Side-chain substitutions in a nanobody designed against a DUF732 protein

The target is a DUF732 domain-containing protein from Mycobacteriaceae.

Target sequence: MSWVARFTAPLAAGCVPAVALVGAWITPATAHADDSSFMKYLNSHGYTARYADDEPISEPSVRALGHMICENLRVGRSVAVQAPNYPAWPQFILIAEAAQHELCPGV

Starting nanobody, numbered sequentially along the chain: QVQLQESGGGLVQAGGSLRLSCAASGSSFTIDAWGWYRQAPGKQRELVAAIPEDGYAIYANSVKGRFTISRDNAANTVYLQMNSLKPEDTAVYYCNVYVSPNPDSAESYWGQGTQVTVSS

Here is the predicted structure of the unmutated complex.
Amino acid sequence: MSWVARFTAPLAAGCVPAVALVGAWITPATAHADDSSFMKYLNSHGYTARYADDEPISEPSVRALGHMICENLRVGRSVAVQAPNYPAWPQFILIAEAAQHELCPGV
Amino acid sequence: QVQLQESGGGLVQAGGSLRLSCAASGSSFTIDAWGWYRQAPGKQRELVAAIPEDGYAIYANSVKGRFTISRDNAANTVYLQMNSLKPEDTAVYYCNVYVSPNPDSAESYWGQGTQVTVSS
Repeated sequence: MSWVARFTAPLAAGCVPAVALVGAWITPATAHADDSSFMKYLNSHGYTARYADDEPISEPSVRALGHMICENLRVGRSVAVQAPNYPAWPQFILIAEAAQHELCPGV
Repeated sequence: QVQLQESGGGLVQAGGSLRLSCAASGSSFTIDAWGWYRQAPGKQRELVAAIPEDGYAIYANSVKGRFTISRDNAANTVYLQMNSLKPEDTAVYYCNVYVSPNPDSAESYWGQGTQVTVSS
């Protein structure tokens, strides 16, 4: 008459705390969310590399902007709050999307 | 490693001017951008001005036309000329740099901050 115990298995119970498969966590993704993936995102989503006056934007400049956007997000300044500061950057919203996706996911 | 040294803060009357300076020193590095940020008590830190590697300055709308960012690449120094100061400009001002110690990464460094107080 001991049927009770059979169904208490839902809990996947962290049966696996031992999932210290950490070693497999090779992609400490945070360590590899880097400037290359940010630039690749931009280039595959229609980034034109032009300021509002049609002068070319250098790659170091847009990389620095992406990191500045992330720093402001970390202190609670939304993309919408930041955007008015960047009138020379016509693709600021795209750059902010790329930064959130590739430089600071989870912010 | 990069060390930043800020100077030029202080107390000034409304309508006055101040010039902030920030010098970078340390190992060989390439500066991708300089920035000036500020934080007033009880407020979020905000970008004031930045100058990317290609020299296209960025300004917060609240300071545009009054503040000018400039740099001296030979001296590894950035400046913020602040004119027509208002009490709302009262804050701690921080210098920031983004550097690329290698092609795959960027690092940021912050100064300790300098107080600017604008009295009415």

All structures and outcomes described here come from computational prediction of the binding interface, not from measurement.

(1) The first mutant carries D54H in CDR2. In the starting design, D54 hydrogen-bonds to the target's Y51, S61 and the backbone of S58. The prediction is that the mutant binds far worse. No reliable bound arrangement emerges, so new contacts cannot be assigned. A compact carboxylate probably suits this cluster of hydrogen-bond donors in a way that a bulkier, largely neutral imidazole cannot. D54 stays.

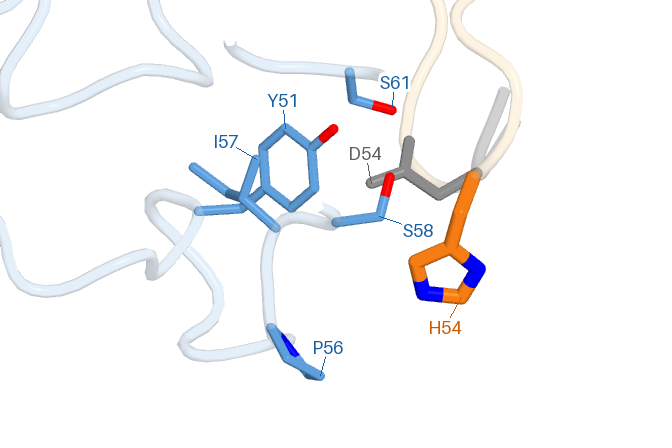
D54H laid onto the parent's pose, with the old side chain in gray, the new one in orange, and target residues including Y51, S58 and S61 in blue. Dashes in these pictures mark polar contacts in a single prediction; the discussion ignores those that don't recur across predictions.

(2) Y56K replaces a CDR2 tyrosine that rests against the target's Y51, D53 and E55. With lysine installed, the nanobody is predicted to be a superior binder. K56 keeps the contact with Y51 and forms a salt bridge to D53, suggesting that a flexible cation suits this acidic loop better than an aromatic ring. The mutant becomes the parent.

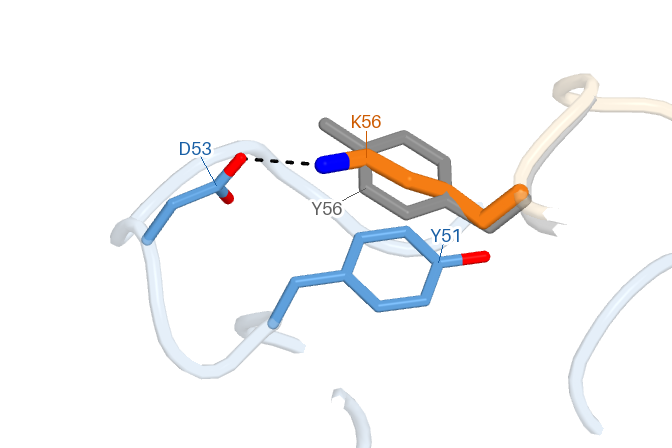
Y56K beside target Y51 and D53, with the old binder laid onto the new pose.

(3) P52F changes a CDR2 proline that contacts only the target's S61. Under this mutation, modelled binding is better. F52 reaches target S61, A64, L65, M68 and W89, apparently filling a largely hydrophobic pocket that proline left vacant. Elsewhere, the binder's P103 gains a backbone hydrogen bond to target R63, while K56 exchanges its salt bridge for contact with target A88. F52 is carried forward.

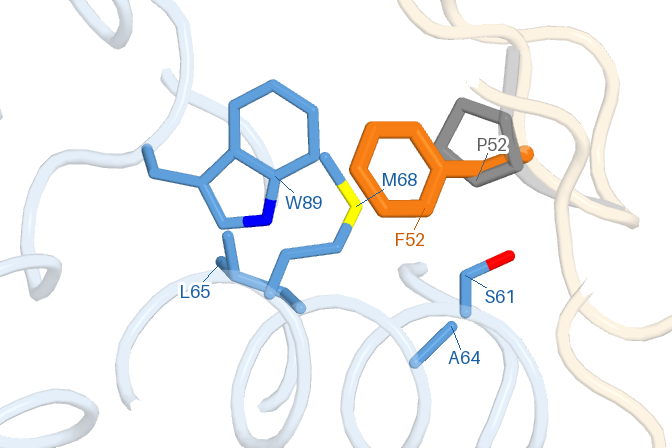
P52F with target S61, A64, L65, M68 and W89.

(4) F52Y adds a hydroxyl to the ring lying among target S61, A64, L65, M68 and W89. Against the parent, this mutant loses on predicted affinity. Y52 touches the same residues, and the binder's D32 gains a salt bridge to target R63. However, the binder's P103 and S105 lose their backbone hydrogen bonds to R63, and its L47 leaves target M68. The hydroxyl may be poorly accommodated in nonpolar surroundings, shifting the fit. F52 is retained.

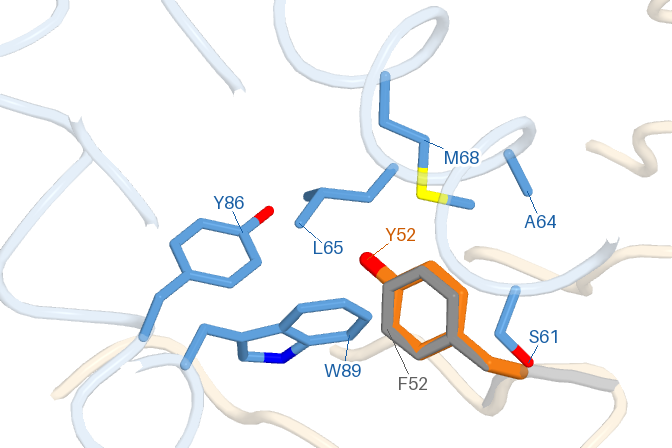
F52Y with target S61, A64, L65, M68, Y86 and W89, the old binder laid onto the new pose.

(5) This mutant combines D32N in CDR1 with A106T in CDR3. D32 lies against target P60, while A106 touches target H67 and hydrogen-bonds through its backbone to target D35. The double mutant is expected to bind better. N32 and T106 preserve these contacts, and the threonine hydroxyl adds a hydrogen bond to D35. That bond may help, as may removing the charge at binder position 32, but the effects cannot be separated. Both mutations enter the parent.

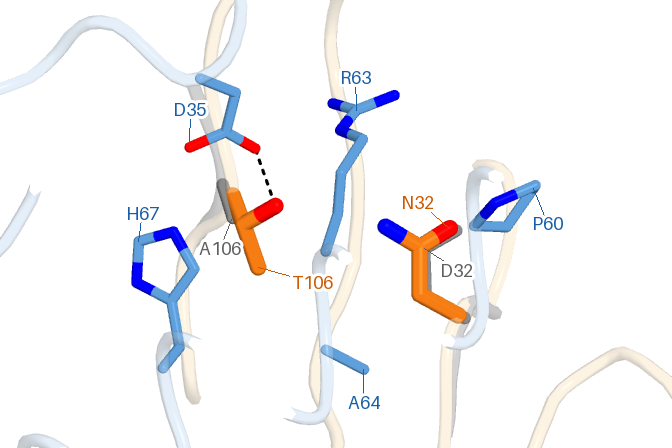
A106T and D32N with target D35, P60, R63, A64 and H67.

(6) S105T alters a CDR3 serine whose backbone hydrogen-bonds to target R63. With threonine in place, the model gives an equivalent binder. The bond persists, presumably because a main-chain interaction is indifferent to the added methyl group. The parent is unchanged.

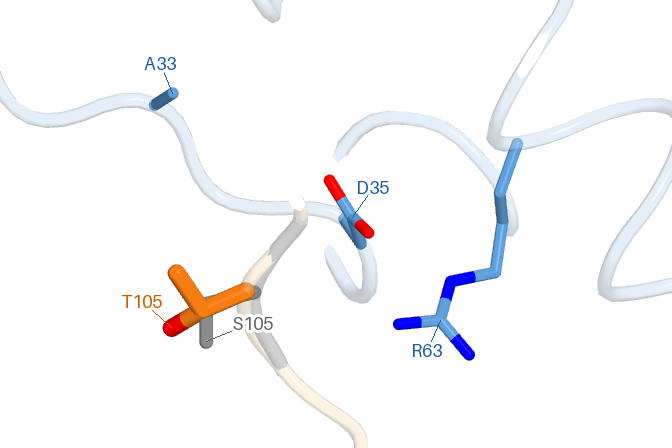
S105T near target A33, D35 and R63.

(7) E53L replaces a CDR2 glutamate that hydrogen-bonds to target S58, lies against P60 and bonds through its backbone to S61. Under E53L, predicted binding is essentially unaffected. Leucine keeps only the P60 contact, and the binder's R45 loses a backbone bond to target R77. The binder's D54 gains a further hydrogen bond to S58 and its Y98 meets target A64, which may compensate. E53 stays.

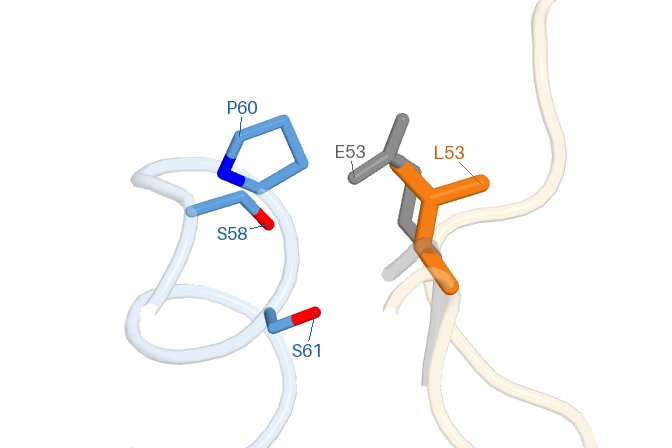
E53L with target S58, P60 and S61.

(8) E53I and Y59R are introduced together in CDR2. E53 engages target S58, P60 and S61, whereas Y59 only grazes target N85. The mutant ties with the parent on computed affinity. I53 makes little contact, and R59 remains marginal to N85. The neighboring adjustments seen with leucine recur, and the binder's Q44 gains contact with target V75. Again, D54 may make up for the glutamate's lost bond to S58. Neither mutation is kept.

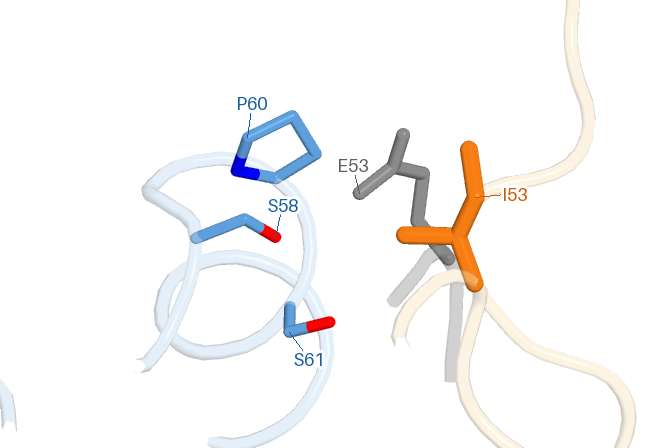
E53I with target S58, P60 and S61.

(9) Y59H changes only the CDR2 tyrosine that skims target N85. The prediction is that this mutant binds about as well as the parent. Histidine is equally peripheral, so its smaller, more polar ring probably has little to act on. Y59 remains.

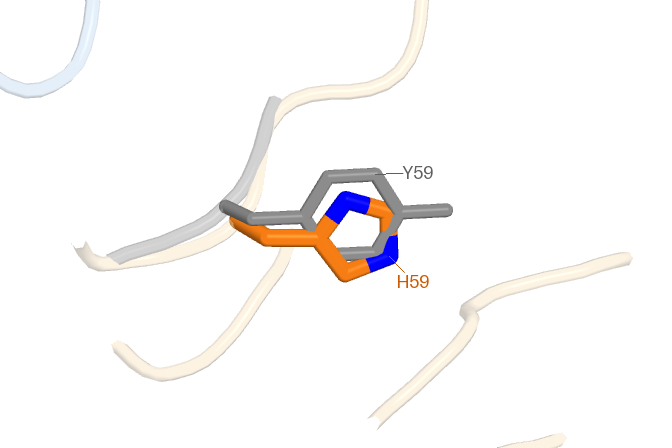
Y59H, with no target residue close enough to be drawn.

(10) S105N places an amide side chain at the CDR3 position whose backbone bonds to target R63. With asparagine installed, the binder is modelled as equivalent. The backbone bond survives and the amide finds no target partner, which likely explains the tie. Serine is kept.

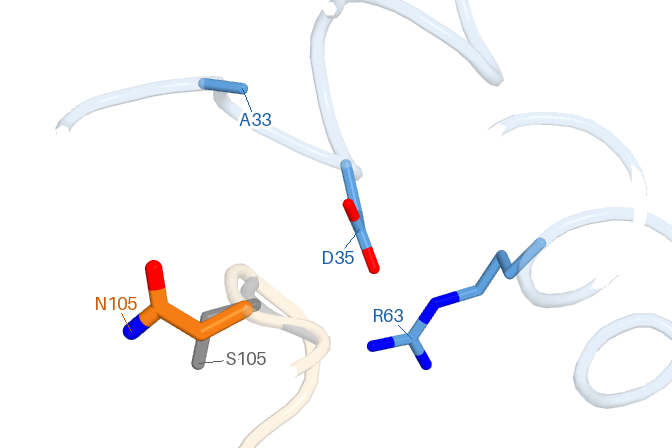
S105N near target A33, D35 and R63.

(11) F52R substitutes arginine for the CDR2 ring that contacts target S61, A64, L65, M68 and W89. Under this mutation, predicted binding is far worse. The model cannot place the nanobody on the target with confidence. Burying a charge among mostly nonpolar residues is probably costly, a more severe form of the penalty inferred for tyrosine. F52 stays.

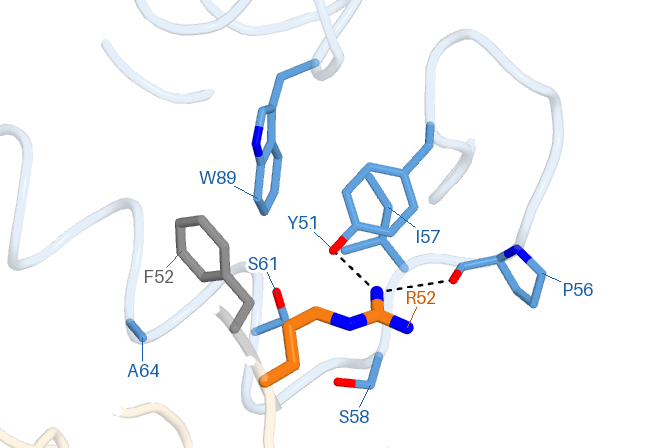
F52R with target residues including S61, A64 and W89.

(12) S105K introduces a positive charge at the CDR3 serine whose main chain bonds to target R63. Against the parent, the mutant draws level on predicted affinity. K105 keeps that bond and forms no salt bridge. As with threonine and asparagine, the backbone appears to supply the interaction, and the mutation is not adopted.

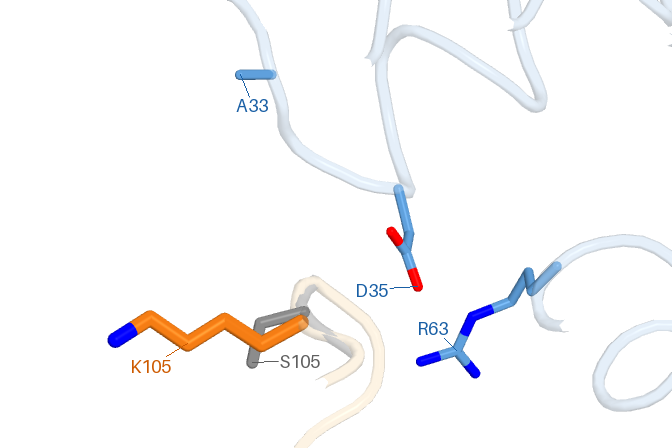
S105K near target A33, D35 and R63.

(13) T106K replaces the CDR3 threonine that touches target H67 and hydrogen-bonds to D35 through both side chain and backbone. The mutant is expected to bind about the same. K106 has no stable target contact, and backbone bonds are lost from the binder's N102 and P103 to target R63, and from its D104 to D35. Meanwhile, the binder's E107 engages target H67 and E71, and its Y98 meets A64. The loop seems to have an alternative fit of similar quality, so the threonine's bonds are not indispensable. T106 is retained.

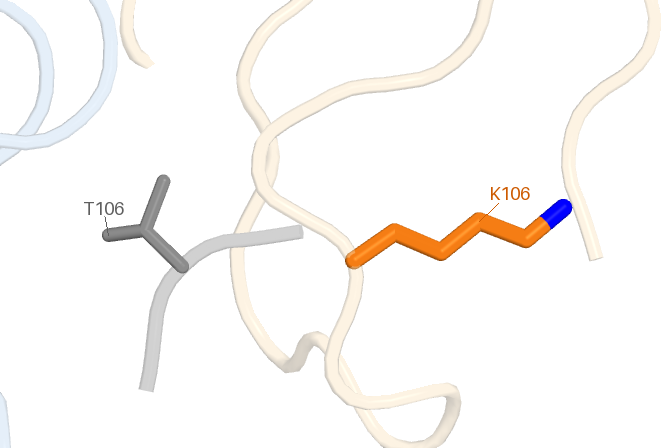
T106K, with the old binder laid onto the new pose and no target residue close enough to be drawn.

(14) A33V in CDR1 is paired with I58P in CDR2. A33 only brushes target A64 and M68, while I58 rests against target Y86. With both installed, the nanobody is predicted to be an equivalent binder. V33 contacts M68, P58 meets Y86 and W89, and the binder's K56 and Y98 reach target W89 and A64, respectively. However, the binder's N32, A50 and F52 lose contact with target P60, M68 and A64, respectively. Packing appears redistributed rather than improved, and neither mutation is kept.

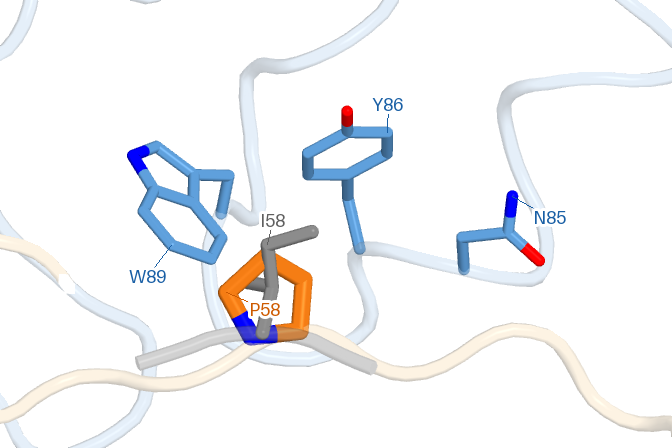
I58P with target N85, Y86 and W89.

(15) P103I exchanges a CDR3 proline whose backbone hydrogen-bonds to target R63. Under P103I, modelled binding is unaffected. The bond remains, while the binder's N32 gains a hydrogen bond to the backbone of target P60 and its Y98 contacts target A64. These additions bring no evident benefit, and proline's rigidity seems unnecessary here. The parent stands.

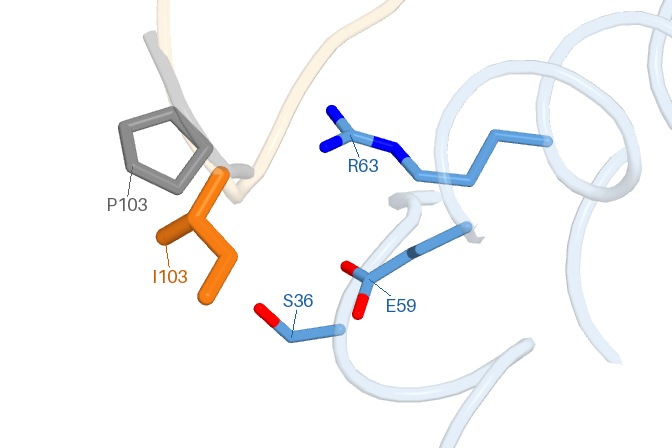
P103I near target S36, E59 and R63.

(16) A33I enlarges the CDR1 alanine at the fringe of target A64 and M68. The mutant ties with the parent on predicted affinity. I33 contacts both residues, and the binder's I58 and Y98 reach target W89 and A64, respectively. In exchange, F52 loses contact with target S61 and A64, and the binder's R45 loses its backbone bond to target R77. As in the valine-containing mutant, added bulk may compete with F52 for the same surface. A33 stays.

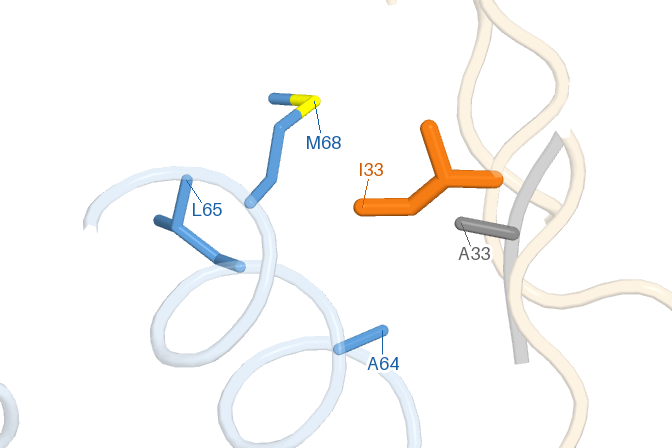
A33I with target A64, L65 and M68.

(17) Y59S removes the CDR2 aromatic ring that lies at the margin of target N85. The prediction is that binding stays about the same. Serine, like arginine and histidine, scarcely reaches N85, suggesting that this side chain contributes little to the interface. The mutation is not carried forward.

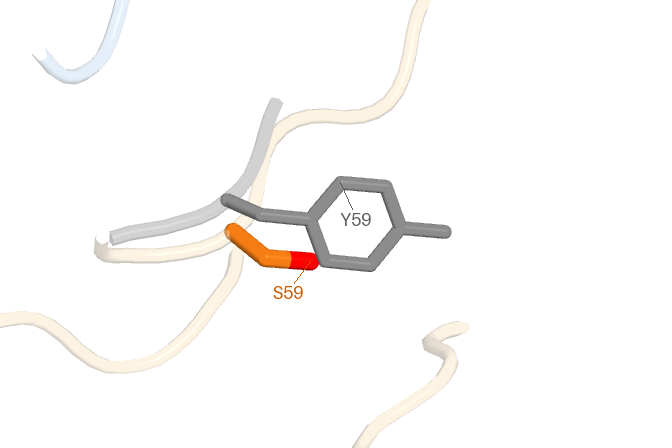
Y59S, with no target residue close enough to be drawn.

(18) S100G removes a CDR3 side chain that hydrogen-bonds to target R63. With glycine installed, the computed result is an equivalent binder. G100 loses the bond and makes only faint contact with R63. The arginine may be held well enough by the backbone further along CDR3. S100 is retained.

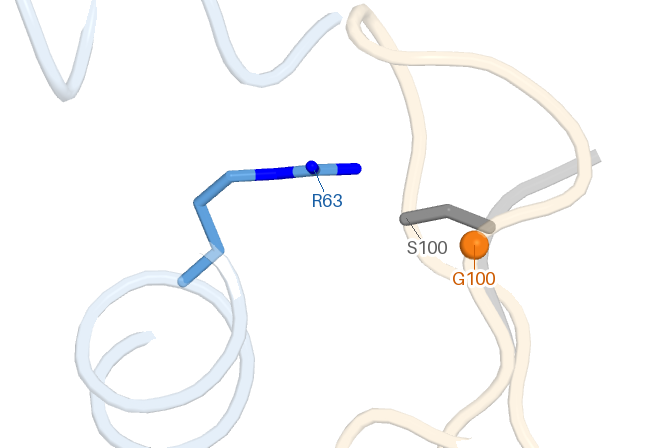
S100G beside target R63.

The best design overall is the fifth mutant, which carries D32N, P52F, Y56K and A106T. It is predicted to bind far better than the starting nanobody, and its interface is modelled with confidence.

Final sequence: QVQLQESGGGLVQAGGSLRLSCAASGSSFTINAWGWYRQAPGKQRELVAAIFEDGKAIYANSVKGRFTISRDNAANTVYLQMNSLKPEDTAVYYCNVYVSPNPDSTESYWGQGTQVTVSS

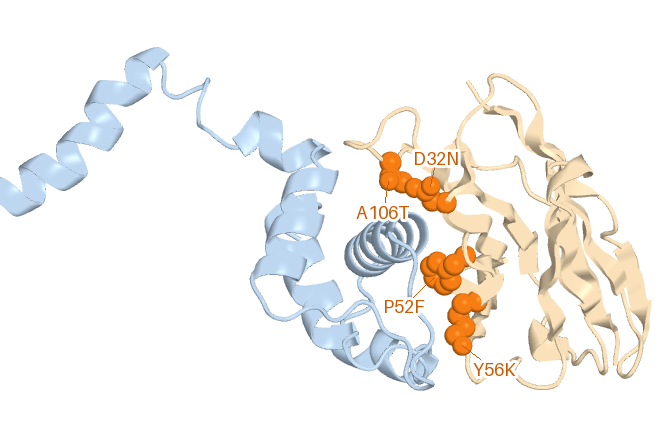
The final complex, with the target in pale blue, the binder in pale orange and the side chains that differ from the start as orange spheres.

Taken together, the predictions favor an interface anchored by CDR2. Binder position 52 calls for a large nonpolar ring in the pocket formed by target S61, A64, L65, M68 and W89. Position 54 calls for aspartate, whose small carboxylate can accept hydrogen bonds from target Y51, S58 and S61. At position 56, lysine is preferred to tyrosine beside the acidic target loop, although the final model shows it contacting Y51 without the salt bridge to D53.

In CDR3, the predictions favor a backbone placed to bond with target R63 and D35, with considerable freedom in the side chains at binder positions 100, 103 and 105. N32 and T106 are favored as a pair, though lysine is tolerated at 106. The binder's Y98 against target H67 and M68, and its framework R45 and W110 against target E71, also contribute contacts but are untested by mutation.

Changes at binder positions 53 and 59 and extra bulk at 33 offer no predicted gain. The substitutions to avoid are histidine at 54 and a hydroxyl or, above all, a positive charge in the pocket occupied by F52.